Notebook: nanobody candidates against a Campylobacterales acyltransferase

The target is an acyltransferase from Campylobacterales, an enzyme that moves acyl groups between molecules; the sequence used may be only one domain of it. The binder is a nanobody. Everything here is computed, not measured: a structure prediction model's view of the interface, not an assay, decides whether a candidate counts as stronger or weaker.

Target sequence: MLRIFHRLYFKVFKKKFKKIGKNSYIASGFDIDYPEYIDIGSKTYINKDAWISISPNGNPIVSIGSDVYIGRYLTLACVNQVTISDSVMISDRCYIGDAVHGFQIKDRPIIEQEIYSAGDVSIGEGSWIGIGVSILPNVKIGKHCVIGAGSVVTKSIPDYHIVAGNPARIIKNIDFINE
Starting binder sequence: QVQLVESGGGSVQAGGSLRLSCAASGNIANIIPFGWFRQAPGKEREGVAALFLASGLTYYADSVKGRFTVSLDNAKNTVYLQMNSLKPEDTALYYCAAELAVELDDDGETRDEDYWGQGTQVTVSA

In silico complex, binder last:
Amino acid sequence: MLRIFHRLYFKVFKKKFKKIGKNSYIASGFDIDYPEYIDIGSKTYINKDAWISISPNGNPIVSIGSDVYIGRYLTLACVNQVTISDSVMISDRCYIGDAVHGFQIKDRPIIEQEIYSAGDVSIGEGSWIGIGVSILPNVKIGKHCVIGAGSVVTKSIPDYHIVAGNPARIIKNIDFINE
Amino acid sequence: QVQLVESGGGSVQAGGSLRLSCAASGNIANIIPFGWFRQAPGKEREGVAALFLASGLTYYADSVKGRFTVSLDNAKNTVYLQMNSLKPEDTALYYCAAELAVELDDDGETRDEDYWGQGTQVTVSA
Repeated sequence: MLRIFHRLYFKVFKKKFKKIGKNSYIASGFDIDYPEYIDIGSKTYINKDAWISISPNGNPIVSIGSDVYIGRYLTLACVNQVTISDSVMISDRCYIGDAVHGFQIKDRPIIEQEIYSAGDVSIGEGSWIGIGVSILPNVKIGKHCVIGAGSVVTKSIPDYHIVAGNPARIIKNIDFINE
Repeated sequence: QVQLVESGGGSVQAGGSLRLSCAASGNIANIIPFGWFRQAPGKEREGVAALFLASGLTYYADSVKGRFTVSLDNAKNTVYLQMNSLKPEDTALYYCAAELAVELDDDGETRDEDYWGQGTQVTVSA
């Protein structure tokens, strides 16, 4: 879709969100079926080809704060709750989701087993999520964390840490400097 | 390839009505949105109304809401802009535009191609 038509489209589409603040925008190519379960703050930008996959059973909540930047090719899967706090920066090609398929029923293929939440996901204020990171269910990333490119985050991370790897491991506390 | 031809422009007194038509011809099967844009002298081109066929959503500029209506006649491949309660501020050259997806490469990626009509003048006198 041309940028001109997409701007007009988004002005109409954004009314479908549960809530959206001023000056927030989602670039072209997005696929969002259930925007009524999504809150977006102000001044938030989501780049091209985002996919927000919401399972509408129950009362799912996707919360995206203010001053958030999300790169291209986001995949966000929500069954219960996914939260991205204010001033978070998410690079291209990230996955964030609380959803899993059931796999423990022996006599049915996994594709036929129910999708459920394996625990809420949250990303704390001011954190930087590197390119190609996957954030798995039941993970709470603290404030002002740095998640290295390509990491797979399987466990919660305290505030002010640098982590990387698959599975991601804490590398260190951030060494802060004076401006 | 798509060709768009606008008609229905003209002069009218404030408070009057006009109906613009945009006839589409050529390979139109993949047109996703249709829209109307306008450009007044000394101003930038602005979106007036659009119909997004895949979703069924419509867009109207705030300045025309409640006065203008966009519609489509599939049998005639023609999109219309009904303009009621016209104001001098509506004076502009009105363009029809359409977009269709064009496949760019073997992995199924696409790029949108835009098509524009020549424009039809609408003049609203006080």

Numbering is sequential along each chain. The site is the target's N-terminal end: M1 and L2 in a loop, then a helical stretch in which the greasy side chains of I4, F5, L8, Y9, V12 and F13 sit among the positive charges of K11, K15 and K16. In the starting model, the binder's P33 (CDR1), A50 (CDR2) and A97 (CDR3) rest against target F5, and its framework F37 covers I4, F5 and L8. From CDR2, F52 lies over M1, F5, L8 and Y9, L57 over Y9, V12, F13 and K16, and Y59 over L8, K11 and V12. From CDR3, E99 and D112 hydrogen-bond to target backbone at the chain's start. The binder's K65 sits near target K15, a pairing of like charges. This starting design is the first reference.

1. The first candidate carries two mutations, F to D at position 34 in CDR1 and S to P at position 55 in CDR2. In the reference, F34 grazes target F5 and S55 packs against target Y9. Once both changes are in the sequence, predicted affinity will be much lower. The model no longer places the binder dependably, so there are no new contacts to read. A likely factor is the negative charge D34 brings beside greasy F5, but the pair cannot be separated. The reference stays.

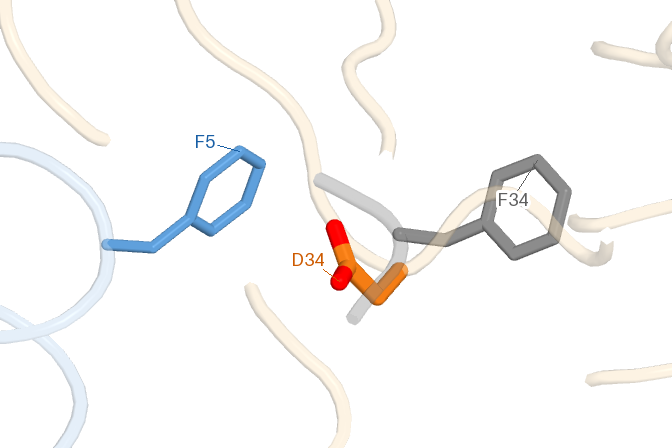
F to D at position 34, with the variant laid onto the earlier pose near target F5; the old side chain is gray, the new one orange and the target blue. Here and below, any dashes link polar atoms that lie close in one sampled model; some don't hold up in repeat predictions, and the text doesn't count them.

2. This candidate has D to S at position 107, in CDR3. D107 has no steady contact with the target. Carrying S107, the binder is predicted to attach with about equal firmness. S107 has no steady contact either, which probably explains why exchanging a charge for a small polar group matters so little here. The reference is unchanged.

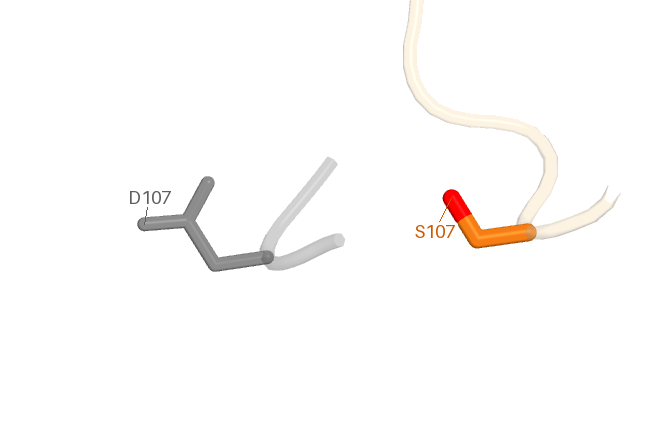
D to S at position 107, with the old binder laid onto the new pose and no target residue close enough to be drawn.

3. The mutation is N to G at position 30, in CDR1. N30 makes no steady contact with the target. The variant's predicted engagement with the target likely intensifies. G30 does not touch the target either, so the contacts leave the gain unexplained. With G30 in place, this candidate becomes the reference.

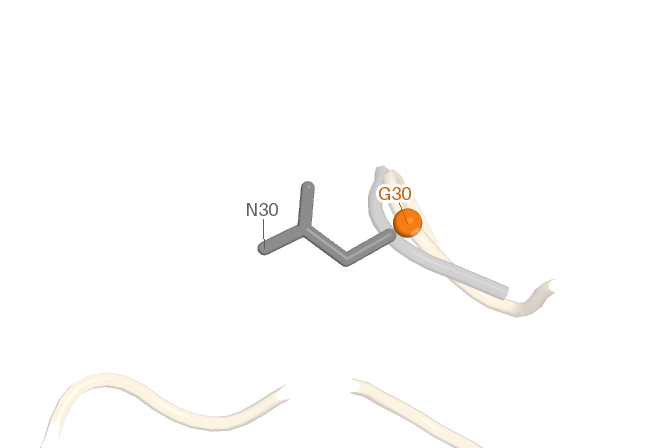
N to G at position 30, with no target residue close enough to be drawn.

4. Here the mutation is D to A at position 114, in CDR3. D114 only skims target L2. On the matter of this change, predicted binding improves. A114 touches L2 just as lightly, so no new contact accounts for the result. My inference is that a charged group gains little beside a greasy leucine, and that a small neutral side chain sits there at less cost. A114 is carried forward with G30.

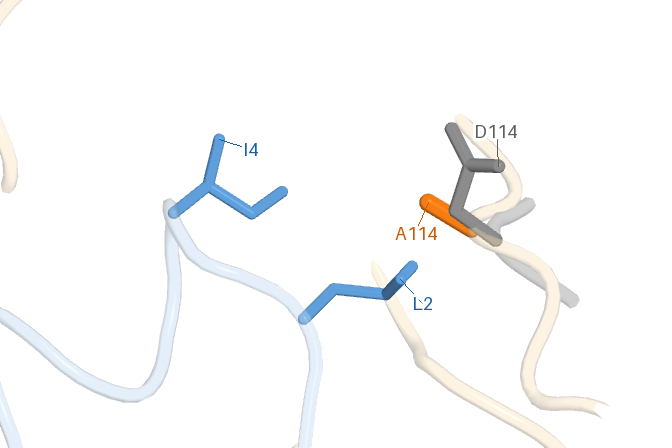
D to A at position 114, near target L2 and I4.

5. The candidate has P to A at position 33, in CDR1. P33 rests against target F5. If I had to sum up this mutation in a word, it'd be worse, and by a wide margin in the predicted ranking. The model finds no reliable placement for the binder. Alanine offers F5 less greasy surface than proline does, which may be part of the cost. P33 stays in the reference.

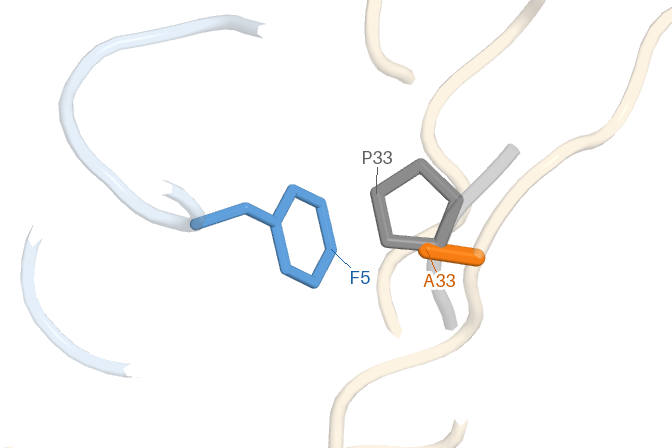
P to A at position 33, with the variant laid onto the earlier pose near target F5.

6. Next is Y to R at position 59, in CDR2. Y59 lies across target L8, K11 and V12. What happens to predicted binding with this mutation is that it goes down sharply. The modelled complex loses its defined arrangement. The probable reason is charge: arginine brings a positive group to a spot where the target already has K11, and gives up the aromatic ring. The reference keeps Y59.

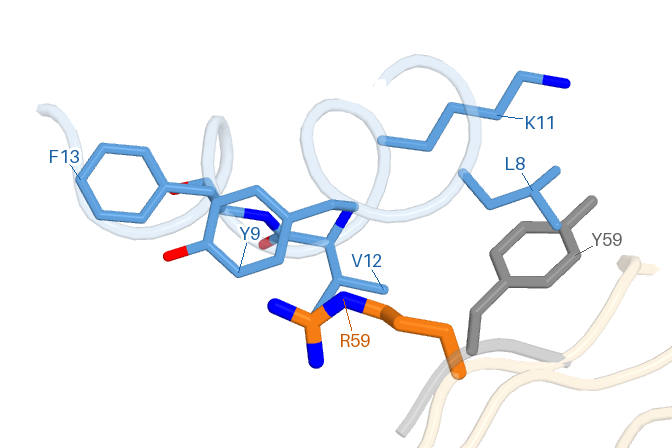
Y to R at position 59, with the variant laid onto the earlier pose near target L8, Y9, K11, V12 and F13.

7. Two CDR3 mutations come together: A to G at position 98 and D to E at position 112. A98 just reaches target F5, while D112 hydrogen-bonds to the backbone of target M1 and packs against L2. Once both are in the sequence, predicted affinity will be higher. Yet G98 still only grazes F5, and E112 keeps no more than a slight touch on M1. The contacts therefore shrink while the prediction improves, and they don't explain why. Nor can the gain be assigned to either change. Both enter the reference, joining G30 and A114.

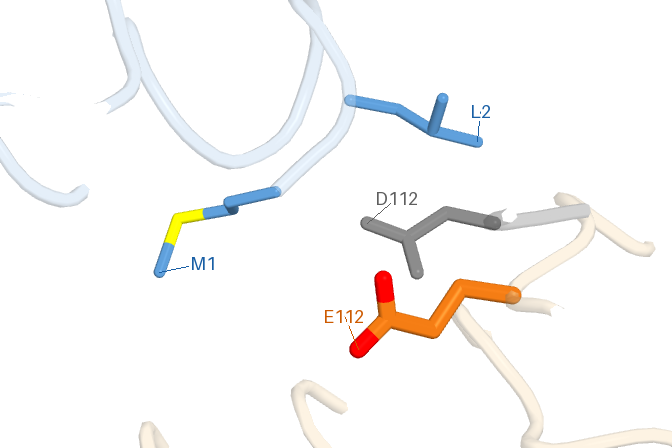
D to E at position 112, near target M1 and L2.

8. This candidate pairs L to S at position 57, in CDR2, with E to V at position 99, in CDR3. L57 covers target Y9, V12, F13 and K16; E99 packs on M1, L2 and F5 and hydrogen-bonds to the backbone of L2. Carrying both mutations, the binder is predicted to attach to the target far less firmly. No trustworthy pose remains. Serine is too small and polar to replace leucine's greasy cover, and valine cannot form the hydrogen bond, so either could plausibly do the harm. The reference holds.

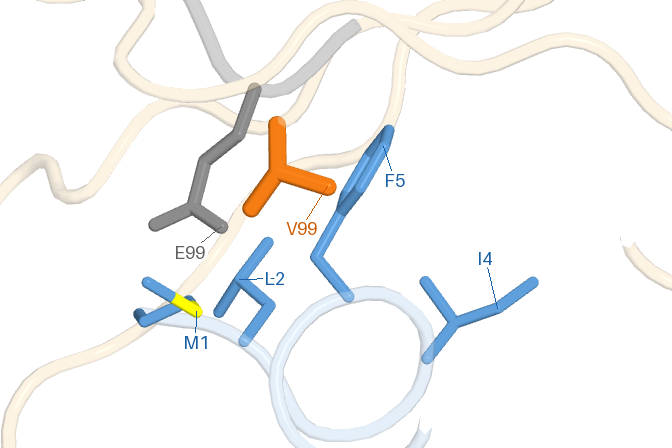
E to V at position 99, with the variant laid onto the earlier pose near target M1, L2, I4 and F5.

9. P to A at position 33 is tried again, now in a reference that also carries G98 and E112. P33 still packs against target F5. The variant's predicted engagement with the target likely fades, and strongly. Once more the model cannot settle the complex. The altered CDR3 does not make alanine acceptable, which fits the earlier inference that F5 is better served by proline's larger greasy surface. P33 remains.

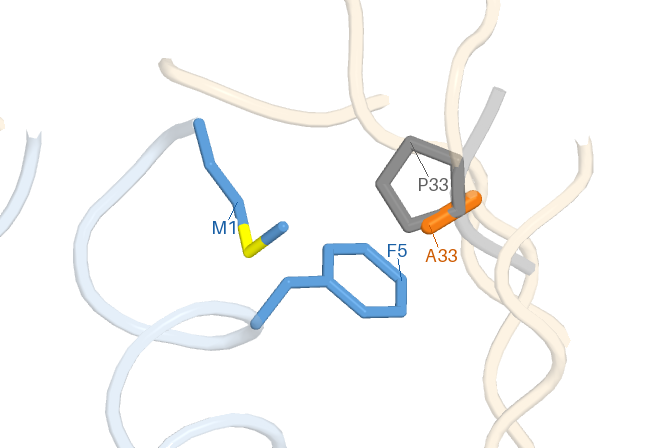
P to A at position 33 in the updated binder, laid onto the earlier pose near target M1 and F5.

10. The mutation is E to D at position 99, in CDR3. E99 packs on target M1, L2 and F5, and its side chain hydrogen-bonds to the backbone of L2. On the matter of this change, predicted binding suffers, though the pose survives. D99 keeps the hydrogen bond and the packing on L2 and F5, but its contact with M1 is gone. Aspartate has the same charge on a shorter side chain, so reach is the likely problem. The reference keeps E99.

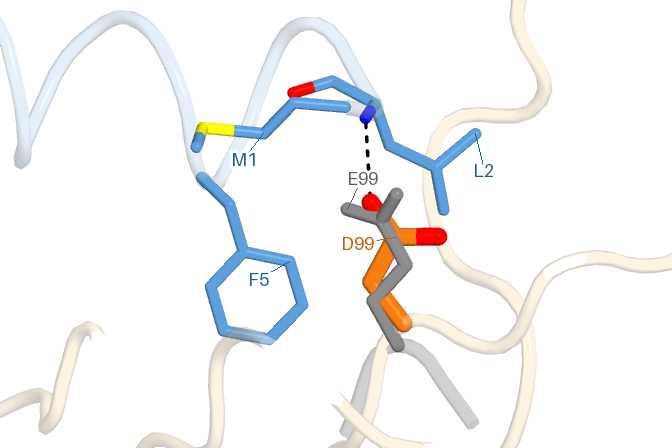
E to D at position 99, near target M1, L2 and F5.

11. Two CDR2 mutations are combined, F to M at position 52 and L to Q at position 57. F52 lies over target M1, F5, L8 and Y9, and L57 over Y9, V12, F13 and K16. If I had to sum up the pair in a word, it'd be worse, with predicted binding falling a long way. The binder has no dependable position in the model. Methionine lacks the aromatic ring and glutamine puts a polar group against greasy neighbors; either may contribute, and this candidate cannot say which matters more. Neither is kept.

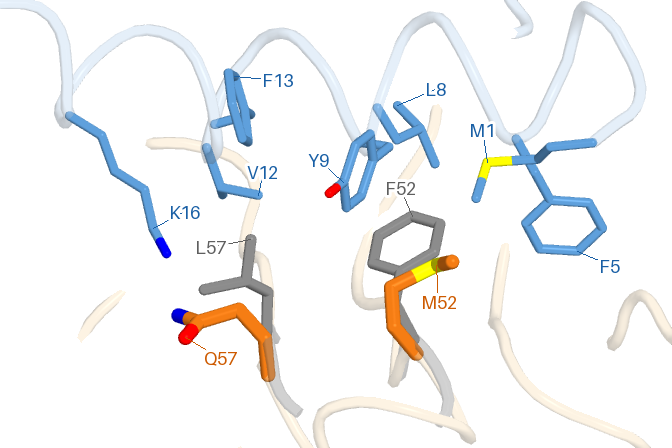
F to M at position 52 and L to Q at position 57, with the variant laid onto the earlier pose near target M1, F5, L8, Y9, V12, F13 and K16.

12. This candidate has G to R at position 98 and A to Y at position 114, both in CDR3. G98 and A114 make only slight contact, with target F5 and L2 respectively. What happens to predicted binding with the two together is that it goes far down. Even so, Y114 now packs on target I4 and hydrogen-bonds to its backbone, while R98 still just grazes F5. The visible contacts have grown, so they don't explain the loss, and the two mutations cannot be told apart. G98 and A114 stay.

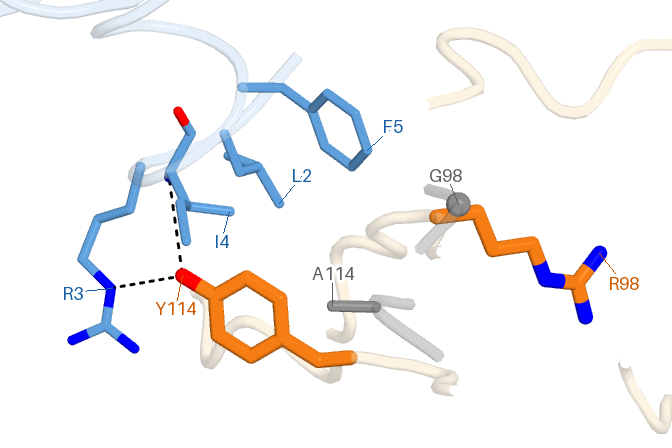
G to R at position 98 and A to Y at position 114, near target L2, R3, I4 and F5.

13. The mutation is G to N at position 35, in CDR1. G35 lightly touches target F5. Once N35 is in the sequence, predicted affinity will be much lower. The model loses confidence in where the binder sits. Asparagine adds both bulk and polarity next to a greasy phenylalanine, a likely reason for the poor fit. The reference retains G35.

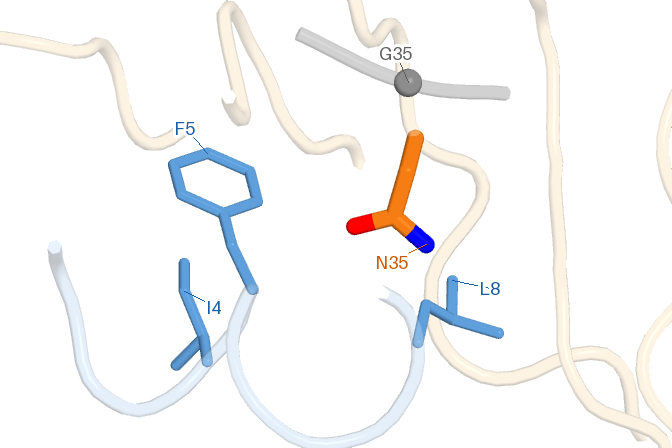
G to N at position 35, near target I4, F5 and L8.

14. P to A at position 33 returns, this time with E to Q at position 99. P33 packs on target F5; E99 packs on M1, L2 and F5 and hydrogen-bonds to the backbone of L2. Carrying both, the binder is predicted to attach to the target less firmly. Here the pose holds: A33 still packs on F5, and Q99 keeps all of E99's contacts, including the hydrogen bond. Elsewhere, the binder's L57 loses its packing on target F13, which may account for some of the drop. Why A33 does less damage in this company than alone is not clear from the contacts. The reference stands.

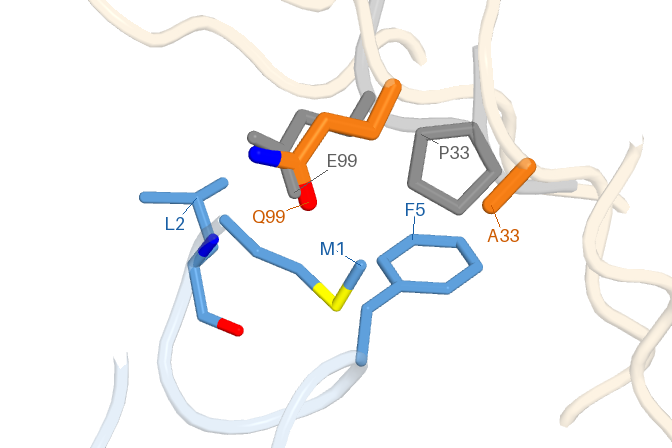
P to A at position 33 and E to Q at position 99, near target M1, L2 and F5.

15. The candidate has F to Y at position 34, in CDR1. F34 makes slight contact with target F5. The variant's predicted engagement with the target likely remains about steady. Y34 touches F5 just as lightly. Tyrosine keeps the aromatic ring and adds only a hydroxyl, so a near-neutral result is reasonable. With no clear gain, F34 stays in the reference.

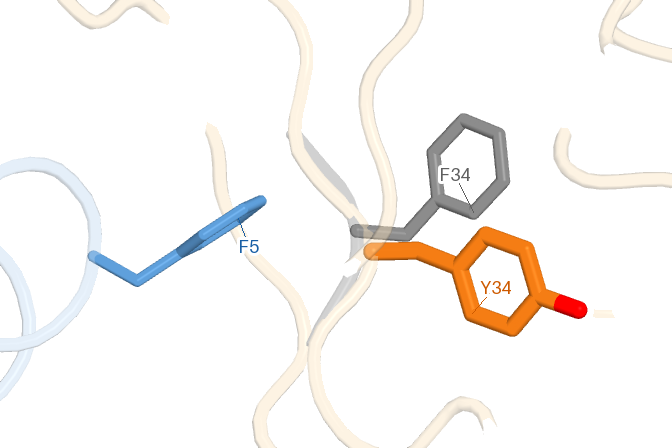
F to Y at position 34, near target F5.

16. Now A to L at position 50, in CDR2. A50 barely meets target L8. On the matter of this mutation, predicted binding suffers. L50 itself packs on target F5, L8 and Y9, and other contacts appear: P33 with M1, Y59 with Y9, and a salt bridge from the binder's D62 to target K15. But F52 loses F5 and L8, and F37 loses L8. The larger side chain probably displaces these aromatic neighbors, and the new contacts do not make up for it in the prediction. A50 is retained.

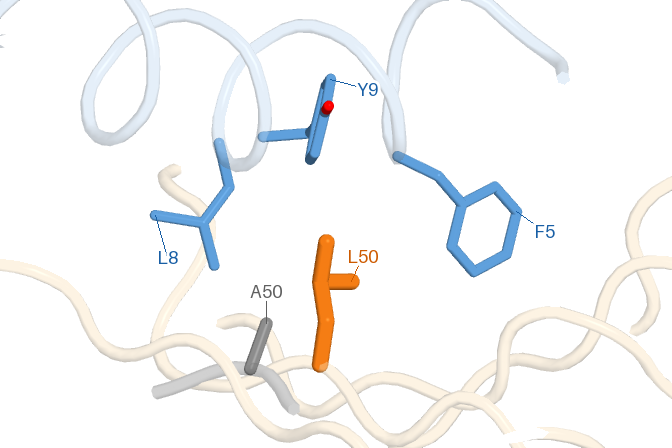
A to L at position 50, near target F5, L8 and Y9.

17. Two CDR3 mutations are made at once, E to M at position 99 and E to Y at position 112. E99 packs on target M1, L2 and F5 and hydrogen-bonds to the backbone of L2; E112 only touches M1. If I had to sum up the pair in a word, it'd be worse, by a large step in predicted binding. No credible placement is left. Methionine cannot replace the side-chain hydrogen bond to L2, a likely cost, though Y112 may share the blame. The reference is not replaced.

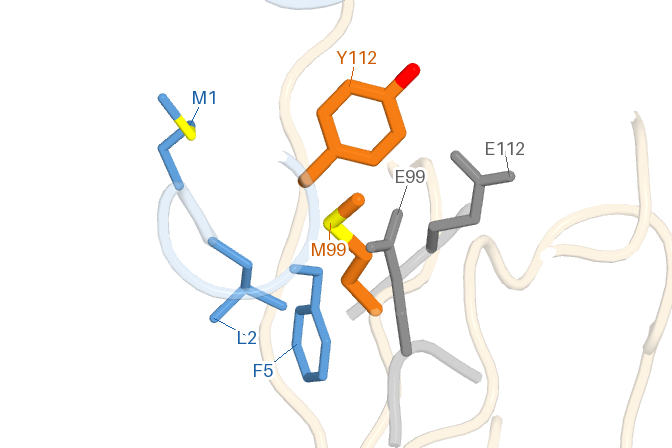
E to M at position 99 and E to Y at position 112, near target M1, L2 and F5.

The overall best is therefore the reference set by candidate 7. It differs from the starting design by G30, G98, E112 and A114, and its predicted binding ranks far better than the start's. Confidence in its modelled interface is moderate. The main greasy contacts persist, and the binder's framework W116 now packs on target I4.

Final binder sequence: QVQLVESGGGSVQAGGSLRLSCAASGNIAGIIPFGWFRQAPGKEREGVAALFLASGLTYYADSVKGRFTVSLDNAKNTVYLQMNSLKPEDTALYYCAGELAVELDDDGETREEAYWGQGTQVTVSA

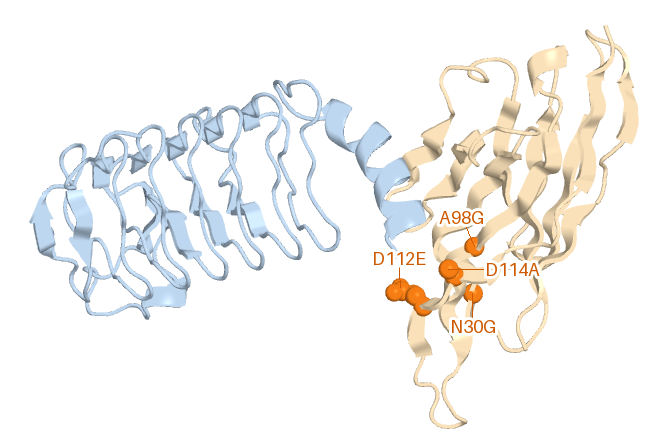
The whole final complex, target pale blue and binder pale orange, with the side chains that differ from the start as orange spheres.

What this target wants, as far as the predictions show, is a greasy, well-shaped surface over its N-terminal helix, plus a hydrogen bond at the chain's first residues. F5 is the center of that surface. The predictions favor proline at binder position 33, since alanine ranks lower every time, alone or in company. They favor glycine at 35 over asparagine and a small residue at 50, where leucine disturbs its neighbors. Position 34 accepts phenylalanine or tyrosine; aspartate there fails, but only in a pair.

In CDR2, tyrosine at 59 is clearly preferred to arginine beside target K11. Phenylalanine at 52 and leucine at 57 look important for covering the helix, but their replacements are tested only in combinations, so their separate weights are uncertain.

At 99, the predictions favor glutamate: aspartate alone ranks lower, and valine, methionine and glutamine each appear in weaker pairs. Among the lighter contacts, alanine at 114 is favored over aspartate, while glycine at 98 and glutamate at 112 are supported only as a pair. Away from the target, glycine at 30 helps for reasons the contacts don't show, and 107 tolerates serine.

The things to avoid are added positive charge near the lysines, polar groups against the greasy helix, and bulk where the binder is small. Extra contacts are not a sufficient goal: L50 and Y114 both gain them in candidates predicted to bind less well.